# Nanobody substitutions at the surface of a HutD-family protein

The target is a HutD-family protein from Pseudomonadota.

Target sequence: MITLISPNEFKTIPWKNGLGHTTELAISDGGNLDDFAWRLSIASVVNDGDFSNFSGYQRNLVLIEGAGLTLDHRNGDVDKLIQLLDIARFDGANKTHGSLLNGGIKDFNIMTKQTAFSAEVNCYSERQNVTLALLADSLLFAYSLTDTMMVNTAEGKDCTVPVGHLVKLQAKNSPENSQLLNVSISGKNMIIMQLKVNACL

Starting nanobody, numbered sequentially along the chain: QVQLAETGGGLVQPGGARTLSCAASESVSSLYAMGWYRQAPGKPRELVAEITKDGSTNYGDSLKGRFTISRDNAANTVNLQMNNLAPEDTALYYCNAVKVRGVWALLYWGQGTQVTVSS

This is the structural model for those sequences.
């Protein structure tokens, strides 16, 4: 199943502290800002400051606009994001401080509840064709910064994904169909995100 | 990179049988899944059969019973037994494999082997 989510469907929420905005592209069913299994968002950061604490969550944060951002996790680890599509992968429980290199930025956030989902997020700056399998207990998302993406399934179902749109893929659980969905994604300056349900324990 | 090589294609009479074989550059027992797809001229590619690491199998619609997928660890191949072939089974048959690295599932395709059922 391929779902195209347009920017008109996104929800933009200003931060209570007035220091930025968050645009929610997608959130897990039944989720809200206080409790979700996974969430995809774009944040506009215009000032240095501490990031909100998300204890129990894993964060994948991708620089998608602006000159750069340094993330000091105050545990000896620092991530320096200085090129578009640079990514930081960190524990949401960290006391992370963000410092802007030169002016405001936008970042793409993939947050997953550690007890519910694991994420693999890969960024591709060069034009290429990425071939993947979607596991039955997994979700696939793709987002392009600059160029239209093409999504093709092995069974010939195609989807054109315009710039700024989010595509969501998930396998249907059917006794008559494969549990795997075989796909290719062609494009450049794109973020491909695979989320997998964690086993108990 | 997983490399896949299909063999066993060719010309078959209607009602005949054929076994396709797919050799992998990695151990077939270590891959998450391997399978067979086919594409007839002017038609989309479709699932024929797949087998997962745990031995579970899935088949394309109406192919179960005629087609059987199996894994041969000693030969390091995944095989497709096709029985009672008909002209509509004429297609280019592709092997594929899925390798899992954590959350990431990478998909690899072979070059394909032609099966032609003459009427």
């Amino acid at each position: 199943m391929i779902t195209l989510i347009s920017p008109n469907e996104f929800k933009t929420i200003p931060w209570k502290n007035g220091l930025g905005h968050t645009t929610e592209l997608a959130i897990s069913d039944g989720g809200n800002l206080d409790d979700f299994a996974w969430r995809l968002s774009i944040a506009s950061v215009v000032n240095d400051g501490d990031f909100s604490n998300f204890s129990g969550y894993q964060r994948n944060l991708v620089l998608i606009e602006g000159a750069g951002l340094t993330l000091d996790h105050r545990n000896g680890d620092v991530d320096k994001l200085i090129q578009l599509l640079d990514i930081a992968r960190f524990d949401g429980a960290n006391k992370t401080h963000g410092s802007l290199l030169n002016g405001g930025i936008k970042d793409f956030n993939i947050m997953t509840k550690q007890t519910a989902f694991s994420a693999e997020v890969n960024c591709y700056s060069e034009r290429q064709n990425v071939t993947l399998a979607l596991l039955a207990d997994s979700l696939l998302f793709a987002y392009s910064l600059t160029d239209t993406m093409m999504v093709n399934t092995a069974e010939g179902k195609d989807c054109t994904v315009p710039v700024g749109h989010l595509v969501k893929l998930q396998a249907k659980n059917s006794p008559e169909n494969s549990q795997l969905l075989n796909v290719s994604i062609s494009g450049k300056n794109m973020i491909i995100m695979q989320l997998k349900v964690n086993a108990c324990l | 990179q997983v490399q896949l090589a299909e063999t066993g294609g060719g010309l078959v009479q209607p009602g005949g049988a054929r076994t396709l074989s797919c050799a992998a550059s990695e151990s077939v027992s270590s891959l998450y899944a391997m399978g067979w797809y086919r594409q007839a001229p002017g038609k989309p590619r479709e699932l024929v059969a797949e087998i997962t690491k745990d031995g579970s199998t899935n088949y394309g619609d109406s192919l179960k019973g005629r087609f059987t997928i199996s894994r041969d660890n000693a030969a390091n191949t995944v095989n497709l037994q096709m029985n009672n072939l008909a002209p509509e089974d004429t297609a280019l048959y592709y092997c594929n494999a899925v390798k899992v690295r954590g959350v990431w599932a990478l998909l690899y395709w072979g070059q394909g082997t032609q099966v032609t059922v003459s009427s």

All structures and outcomes here are computed predictions, and none has been confirmed by experiment.

## CDR3 and its neighbors along the target's strands

The first variant changes binder leucine 107 to methionine and is predicted to diminish binding sharply. In the starting design, this CDR3 leucine pairs its backbone with target Thr131 and rests against target Thr131, Leu132 and Asn182. The methionine variant has no reliable modelled placement, so its contacts are unknown. A longer, more flexible side chain may fit poorly beside the paired backbones.

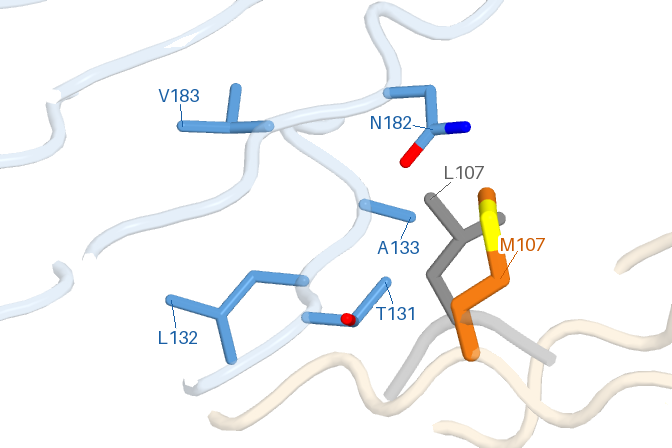
Binder leucine 107 to methionine near target Thr131, Leu132 and Asn182, with the old side chain gray, the new one orange and target residues blue. Dashes in these pictures mark polar contacts in a single prediction; the description keeps to bonds found in a majority of the models.

Changing the starting design's asparagine 58 to glutamate, valine 103 to phenylalanine and tryptophan 104 to leucine makes the modelled interaction much weaker. Binder Asn58, in CDR2, only grazes target residues 177 to 179. In CDR3, however, Val103 lies against target residues 118 to 120 and 194 to 196, while Trp104 covers target Glu120, Asn122, Leu132, Ile192 and Gln194. No dependable complex emerges. Crowding at 103 and lost ring surface at 104 are plausible causes, but the substitutions cannot be separated.

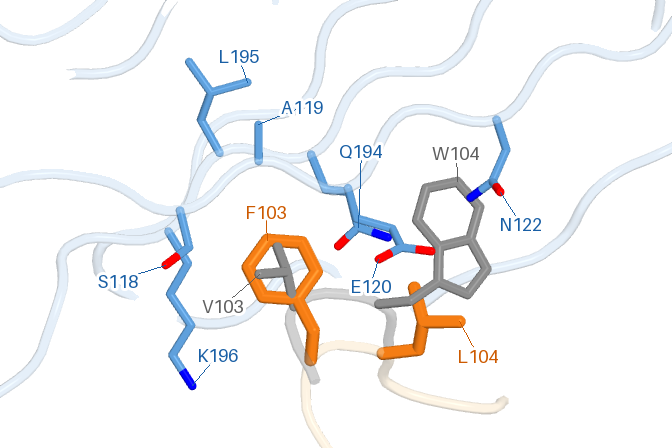
Binder valine 103 to phenylalanine and tryptophan 104 to leucine, with target Ser118, Glu120, Asn122, Gln194 and Lys196.

With alanine 33 to aspartate, valine 98 to tyrosine and leucine 107 to threonine, predicted affinity falls far below that of the starting design. Binder Ala33 originally brushes target Leu180, Val98 sits against target Ala133, and Leu107 pairs with target Thr131. The variant's position on the target is uncertain. A charge near a leucine, a large ring in place of valine, or branching close to the paired backbone could each contribute.

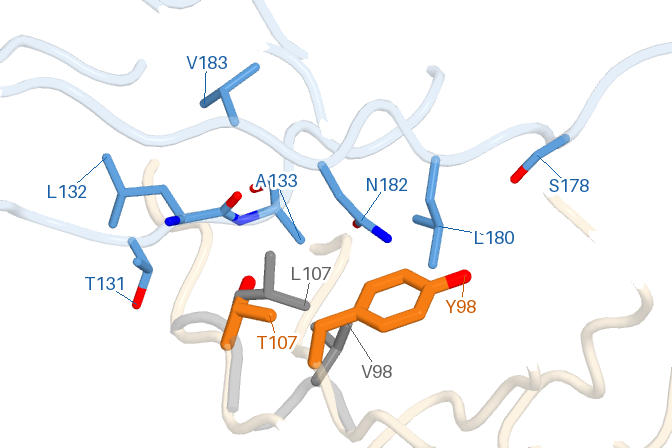
Binder leucine 107 to threonine and valine 98 to tyrosine, overlaid on the earlier pose, with target Thr131, Ala133, Leu180 and Asn182.

## CDR2 and the target loop around Ser178

Asparagine 58 to tyrosine, made alone in the starting binder, is predicted to boost binding. Where the asparagine hardly reaches target Asn177, Ser178 and Gln179, the tyrosine lies against them. Its ring probably supplies the reach and flat surface needed to cover this polar loop. This variant becomes the current lead, and Tyr58 is carried forward.

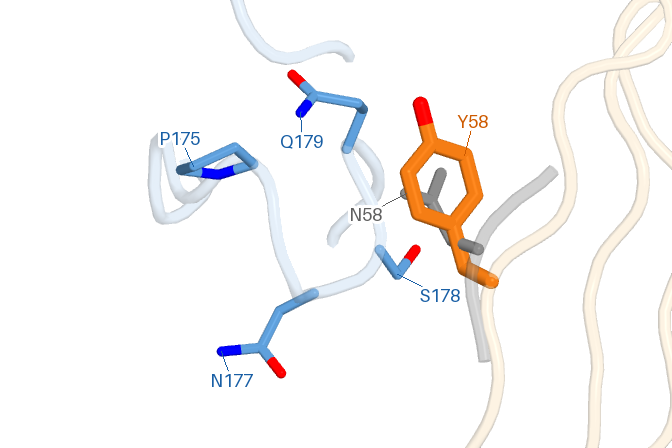
Binder asparagine 58 to tyrosine beside target Asn177, Ser178 and Gln179.

## The CDR3 tip and the paired backbone

The next variant combines glycine 102 to arginine with valine 103 to isoleucine, and predicted affinity falls steeply from the current lead. Binder Gly102 makes only glancing contact with target Lys196, while Val103 is nestled against the strands bearing target Ala119 and Gln194. Both substitutions add bulk at the loop's tip, but without a trustworthy modelled complex, the contacts do not explain the loss.

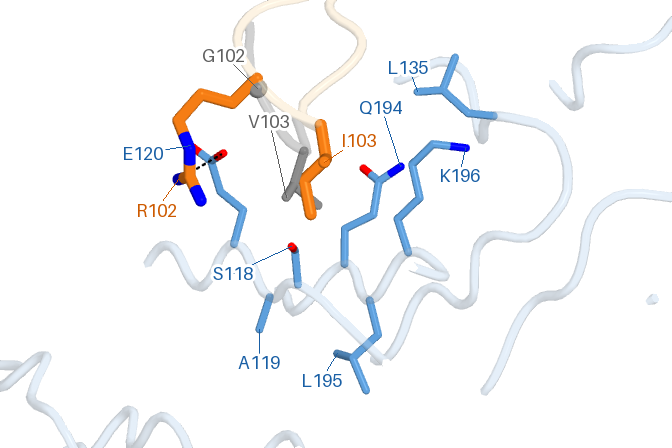
Binder valine 103 to isoleucine and glycine 102 to arginine, with target Ser118, Ala119, Glu120 and Lys196.

The modelled interaction is also far weaker than the lead's after tyrosine 32 to phenylalanine, tryptophan 104 to tyrosine and alanine 105 to leucine. In the lead, binder Tyr32 of CDR1 contacts target Leu135 and Leu180, and Trp104 spreads across several strands. Binder Ala105 forms a backbone hydrogen bond with target Ala133 and tucks against it and Leu135. The variant finds no convincing placement. A smaller ring at 104 or crowding at 105 could be responsible, although the missing hydroxyl at 32 cannot be excluded.

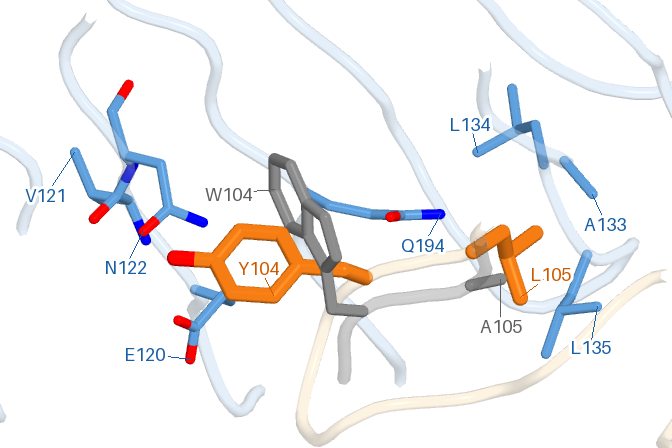
Binder tryptophan 104 to tyrosine and alanine 105 to leucine, overlaid on the earlier pose, with target Glu120, Asn122, Ala133 and Leu135.

Pairing glycine 102 to arginine with leucine 107 to serine is predicted to boost binding greatly. Binder Arg102 hydrogen-bonds to the backbone of target Ala119, whereas glycine merely skimmed Lys196. Binder Ser107 preserves the pairing with target Thr131 and the contact with Leu132, and it hydrogen-bonds to target Asn182, which leucine only pressed against.

Nearby, binder Asn96 gains a hydrogen bond to target Asn182, and Trp104 gains a backbone hydrogen bond to target Glu120. Binder Trp109 now meets Asn182, while it and Arg45 lose contact with target Ala154. The smaller serine may let polar groups gather around Asn182, though neither substitution can take sole credit. Both enter the current lead, so Arg102 is not unfavorable in every setting.

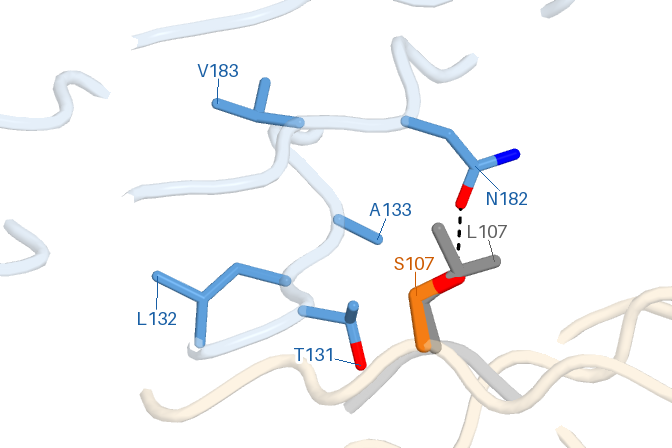
Binder leucine 107 to serine among target Thr131, Leu132, Ala133 and Asn182.

When the new lead's serine 107 is changed to glycine, predicted affinity falls markedly. Serine both pairs with target Thr131 and bonds to target Asn182, and the glycine variant has no well-defined complex. Glycine lacks the hydroxyl and loosens the backbone, so smallness alone appears insufficient here.

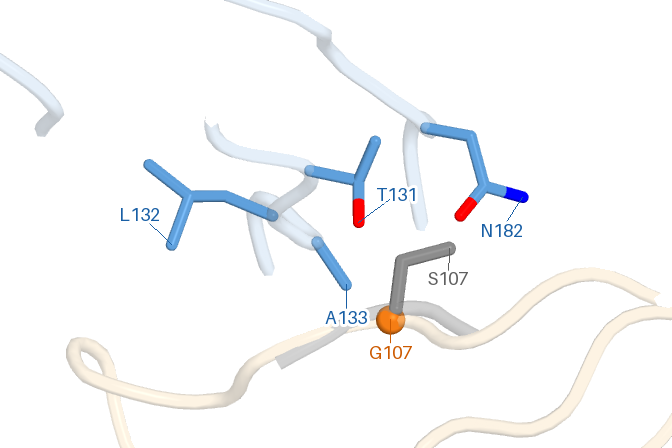
Binder serine 107 to glycine, overlaid on the earlier pose, with target Thr131, Leu132 and Asn182.

## Polar contacts and the edges of the interface

Glutamate 50 to leucine together with asparagine 96 to threonine is predicted to diminish binding severely relative to the lead. Binder Glu50, in CDR2, hydrogen-bonds to target Ser178 and leans on Leu180, while binder Asn96 bonds to target Asn182. The variant cannot be placed reliably. Leucine has no polar side-chain group and threonine has less reach than asparagine, so either bond may be at stake.

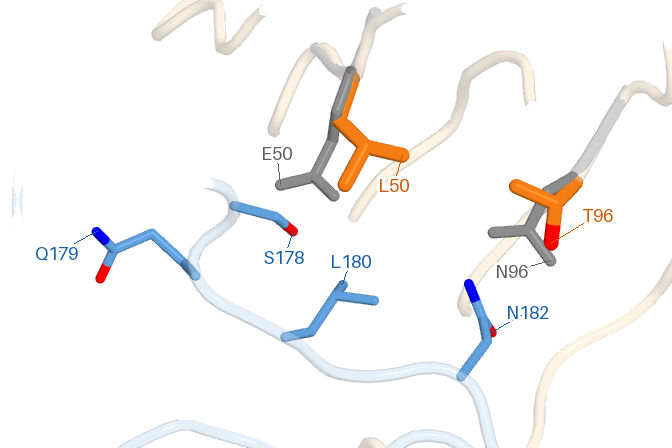
Binder glutamate 50 to leucine and asparagine 96 to threonine, overlaid on the earlier pose, with target Ser178, Leu180 and Asn182.

The modelled interaction gets stronger with serine 56 to arginine, arginine 101 to lysine and valine 103 to isoleucine. Binder position 56 has no persistent target contact before or after, and Lys101 gives up arginine's faint contact with target Glu120. Binder Ile103 stays against target Ser118, Ala119, Glu120 and Lys196 but no longer lies against Gln194 and Leu195.

Meanwhile, binder Arg102 forms a salt bridge with Glu120, Trp104 loses its backbone bond to that residue, and Trp109 regains target Ala154. The salt bridge may account for the gain, but no single substitution is isolated. All three join the current lead. It now carries Arg102 and Ile103, the pair that fared poorly alongside Leu107, which suggests that their effect depends on the rest of the binder.

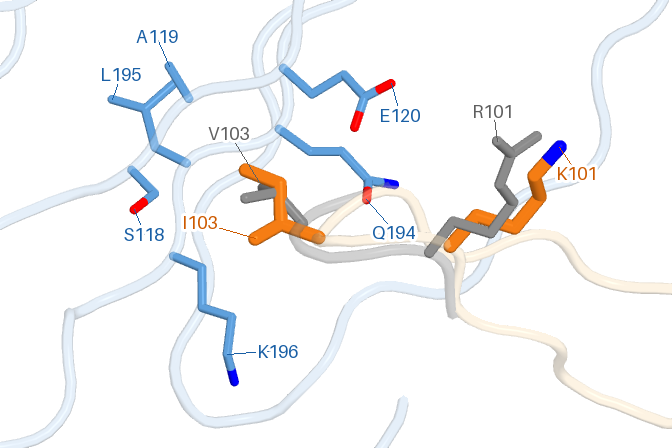
Binder valine 103 to isoleucine and arginine 101 to lysine, with target Ser118, Ala119, Glu120 and Lys196.

Leucine 106 to aspartate leaves predicted affinity essentially unchanged. Either binder residue makes only marginal contact with target Thr131, Leu132 and Ala133, and binder Trp109 trades target Ala154 for Thr131. Side chains alternate direction along an extended backbone, so this one probably points away from the interface and can tolerate a charge. The lead keeps Leu106.

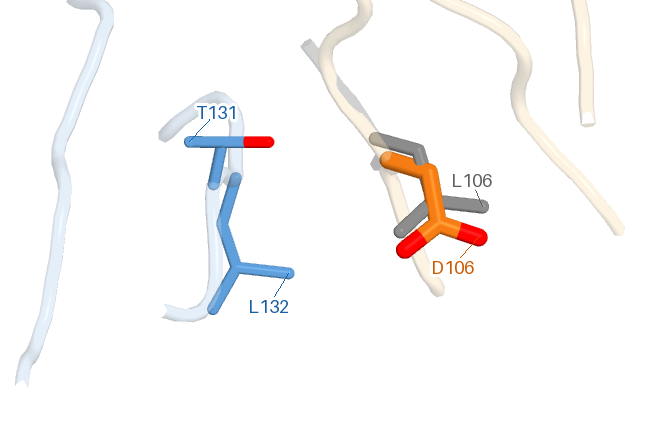
Binder leucine 106 to aspartate beside target Thr131 and Leu132.

## Around target Ala133, Leu180 and Asn182

A variant carrying tyrosine 32 to asparagine and serine 107 to lysine has a far weaker modelled interaction than the lead. Binder Tyr32 had covered target Leu135 and Leu180, and Ser107 had bonded to target Thr131 and Asn182. No credible arrangement is found for the variant. Asparagine offers the leucines little nonpolar surface, and lysine may be too long for serine's site, but their separate effects are unknown.

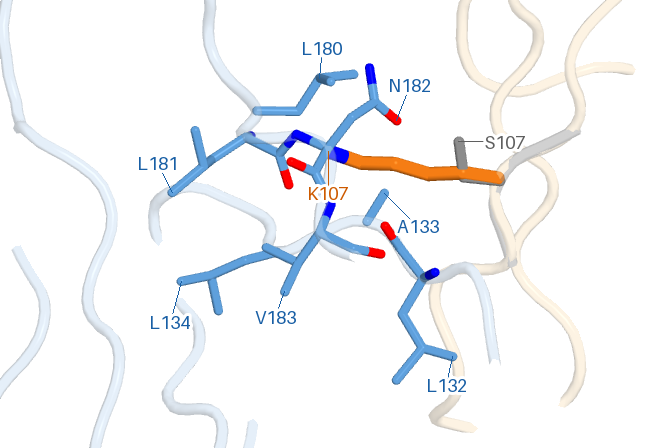
Binder serine 107 to lysine, overlaid on the earlier pose, with target Leu132, Ala133, Leu180 and Asn182.

Predicted affinity falls a long way when the lead's valine 98 alone becomes tryptophan. The valine fits against target Ala133 and Leu180, whereas the tryptophan variant has no dependable placement. The space probably cannot hold a large ring, which also fits the earlier loss in the variant containing Tyr98.

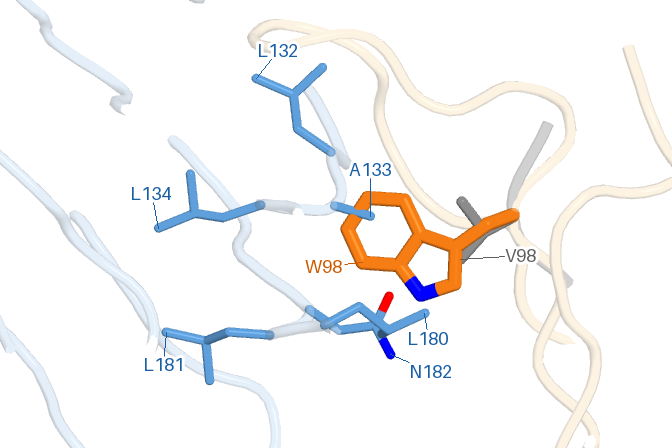
Binder valine 98 to tryptophan, overlaid on the earlier pose, with target Leu132, Ala133, Leu180 and Asn182.

## Contacts with target Ser178, Ala119 and Thr131

Glutamate 50 to glutamine combined with isoleucine 103 to histidine is predicted to diminish binding greatly against the lead. Binder Gln50 still touches target Leu180 but lacks glutamate's hydrogen bond to target Ser178. Binder His103 keeps target Ser118 and Lys196 while losing Ala119 and Glu120, and neighboring Arg102 loses its bond to the Ala119 backbone. Contacts thus deteriorate at both ends of the interface, and either change could drive the result.

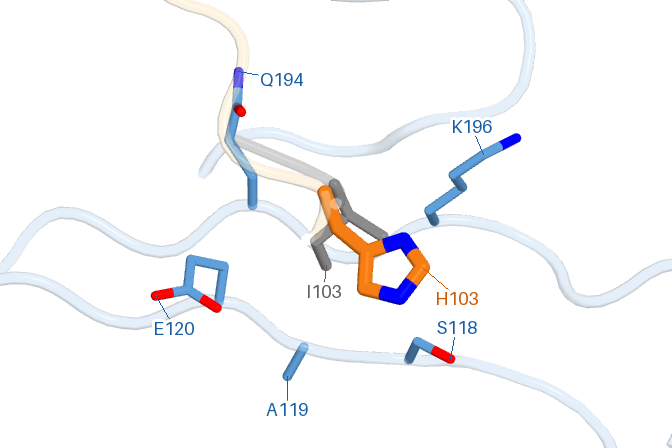
Binder isoleucine 103 to histidine, with target Ser118, Ala119, Glu120 and Lys196.

On its own, glutamate 50 to leucine makes the lead's modelled interaction much weaker. The binder shifts on the target, and Leu50 meets target Pro14 instead of Ser178 and Leu180. Binder Tyr32 loses target Leu180, and Trp104 loses target Met193. Together with the glutamine variant, this suggests that the carboxylate's bond to Ser178 helps hold the nanobody in position.

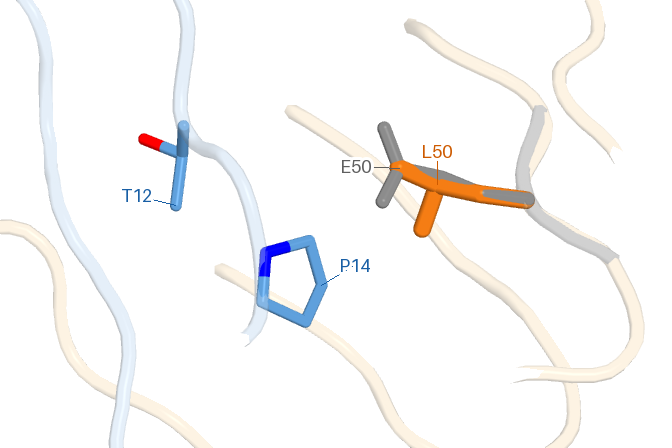
Binder glutamate 50 to leucine, with the old binder overlaid on the new pose, beside target Thr12 and Pro14.

Changing the lead's serine 107 to aspartate causes a large fall in predicted affinity. Serine's bonds to target Thr131 and Asn182 have no identifiable counterpart, because the variant's placement is unreliable. Aspartate is also small and polar, but its charge may be costly in an enclosed site, and it cannot donate a hydrogen bond as a hydroxyl can.

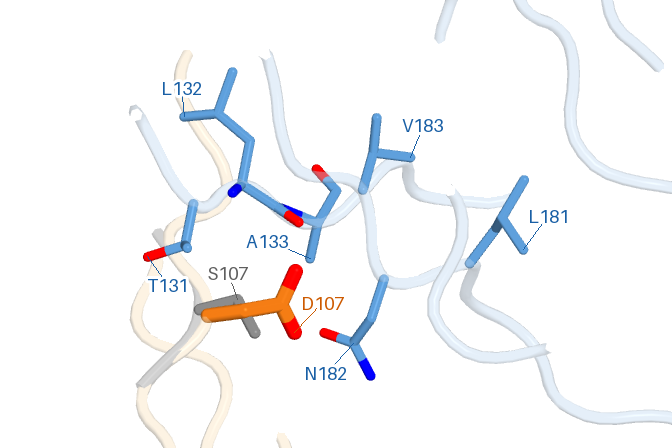
Binder serine 107 to aspartate, overlaid on the earlier pose, with target Thr131, Leu132 and Asn182.

## The best design and what the target favors

The best design overall carries Arg56, Tyr58, Lys101, Arg102, Ile103 and Ser107. Its predicted binding is far stronger than that of the starting nanobody, and its interface is modelled with confidence.

Final sequence: QVQLAETGGGLVQPGGARTLSCAASESVSSLYAMGWYRQAPGKPRELVAEITKDGRTYYGDSLKGRFTISRDNAANTVNLQMNNLAPEDTALYYCNAVKVKRIWALSYWGQGTQVTVSS

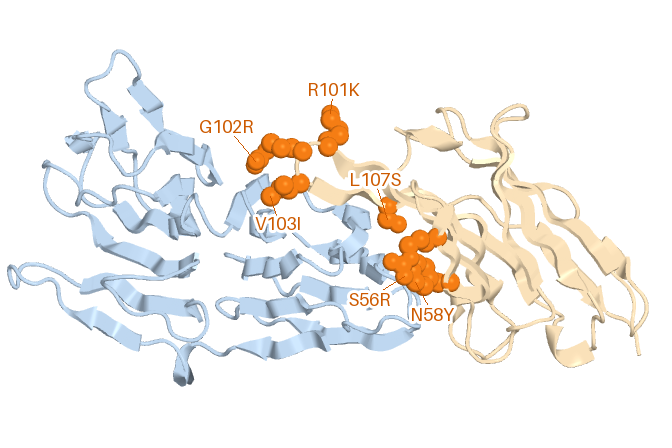
The whole final complex, with the target pale blue, the binder pale orange and side chains that differ from the start shown as orange spheres.

The predictions favor a CDR3 that pairs its backbone with target Ala133 and Thr131 through binder positions 105 and 107. Serine suits 107, joining binder Asn96 and Tyr37 in hydrogen bonding to target Asn182. Compact nonpolar residues, Val98 and Ala105, fit around target Ala133. At the tip, the favored combination is Arg102 reaching target Ala119 and Glu120, a branched aliphatic residue at 103, and the broad ring of Trp104 across the strands. Outside CDR3, the models favor Tyr32 on target Leu135 and Leu180, Glu50 bonding to target Ser178, and Tyr58 covering the loop around it. Binder position 106 appears permissive.

The clearest substitutions to avoid, each predicted to diminish binding on its own, are methionine, glycine or aspartate at 107, tryptophan at 98 and leucine at 50. Rings at 103, smaller residues at 104, a larger one at 105 and replacements for Tyr32 or Asn96 also look unfavorable, although that evidence comes only from combined substitutions.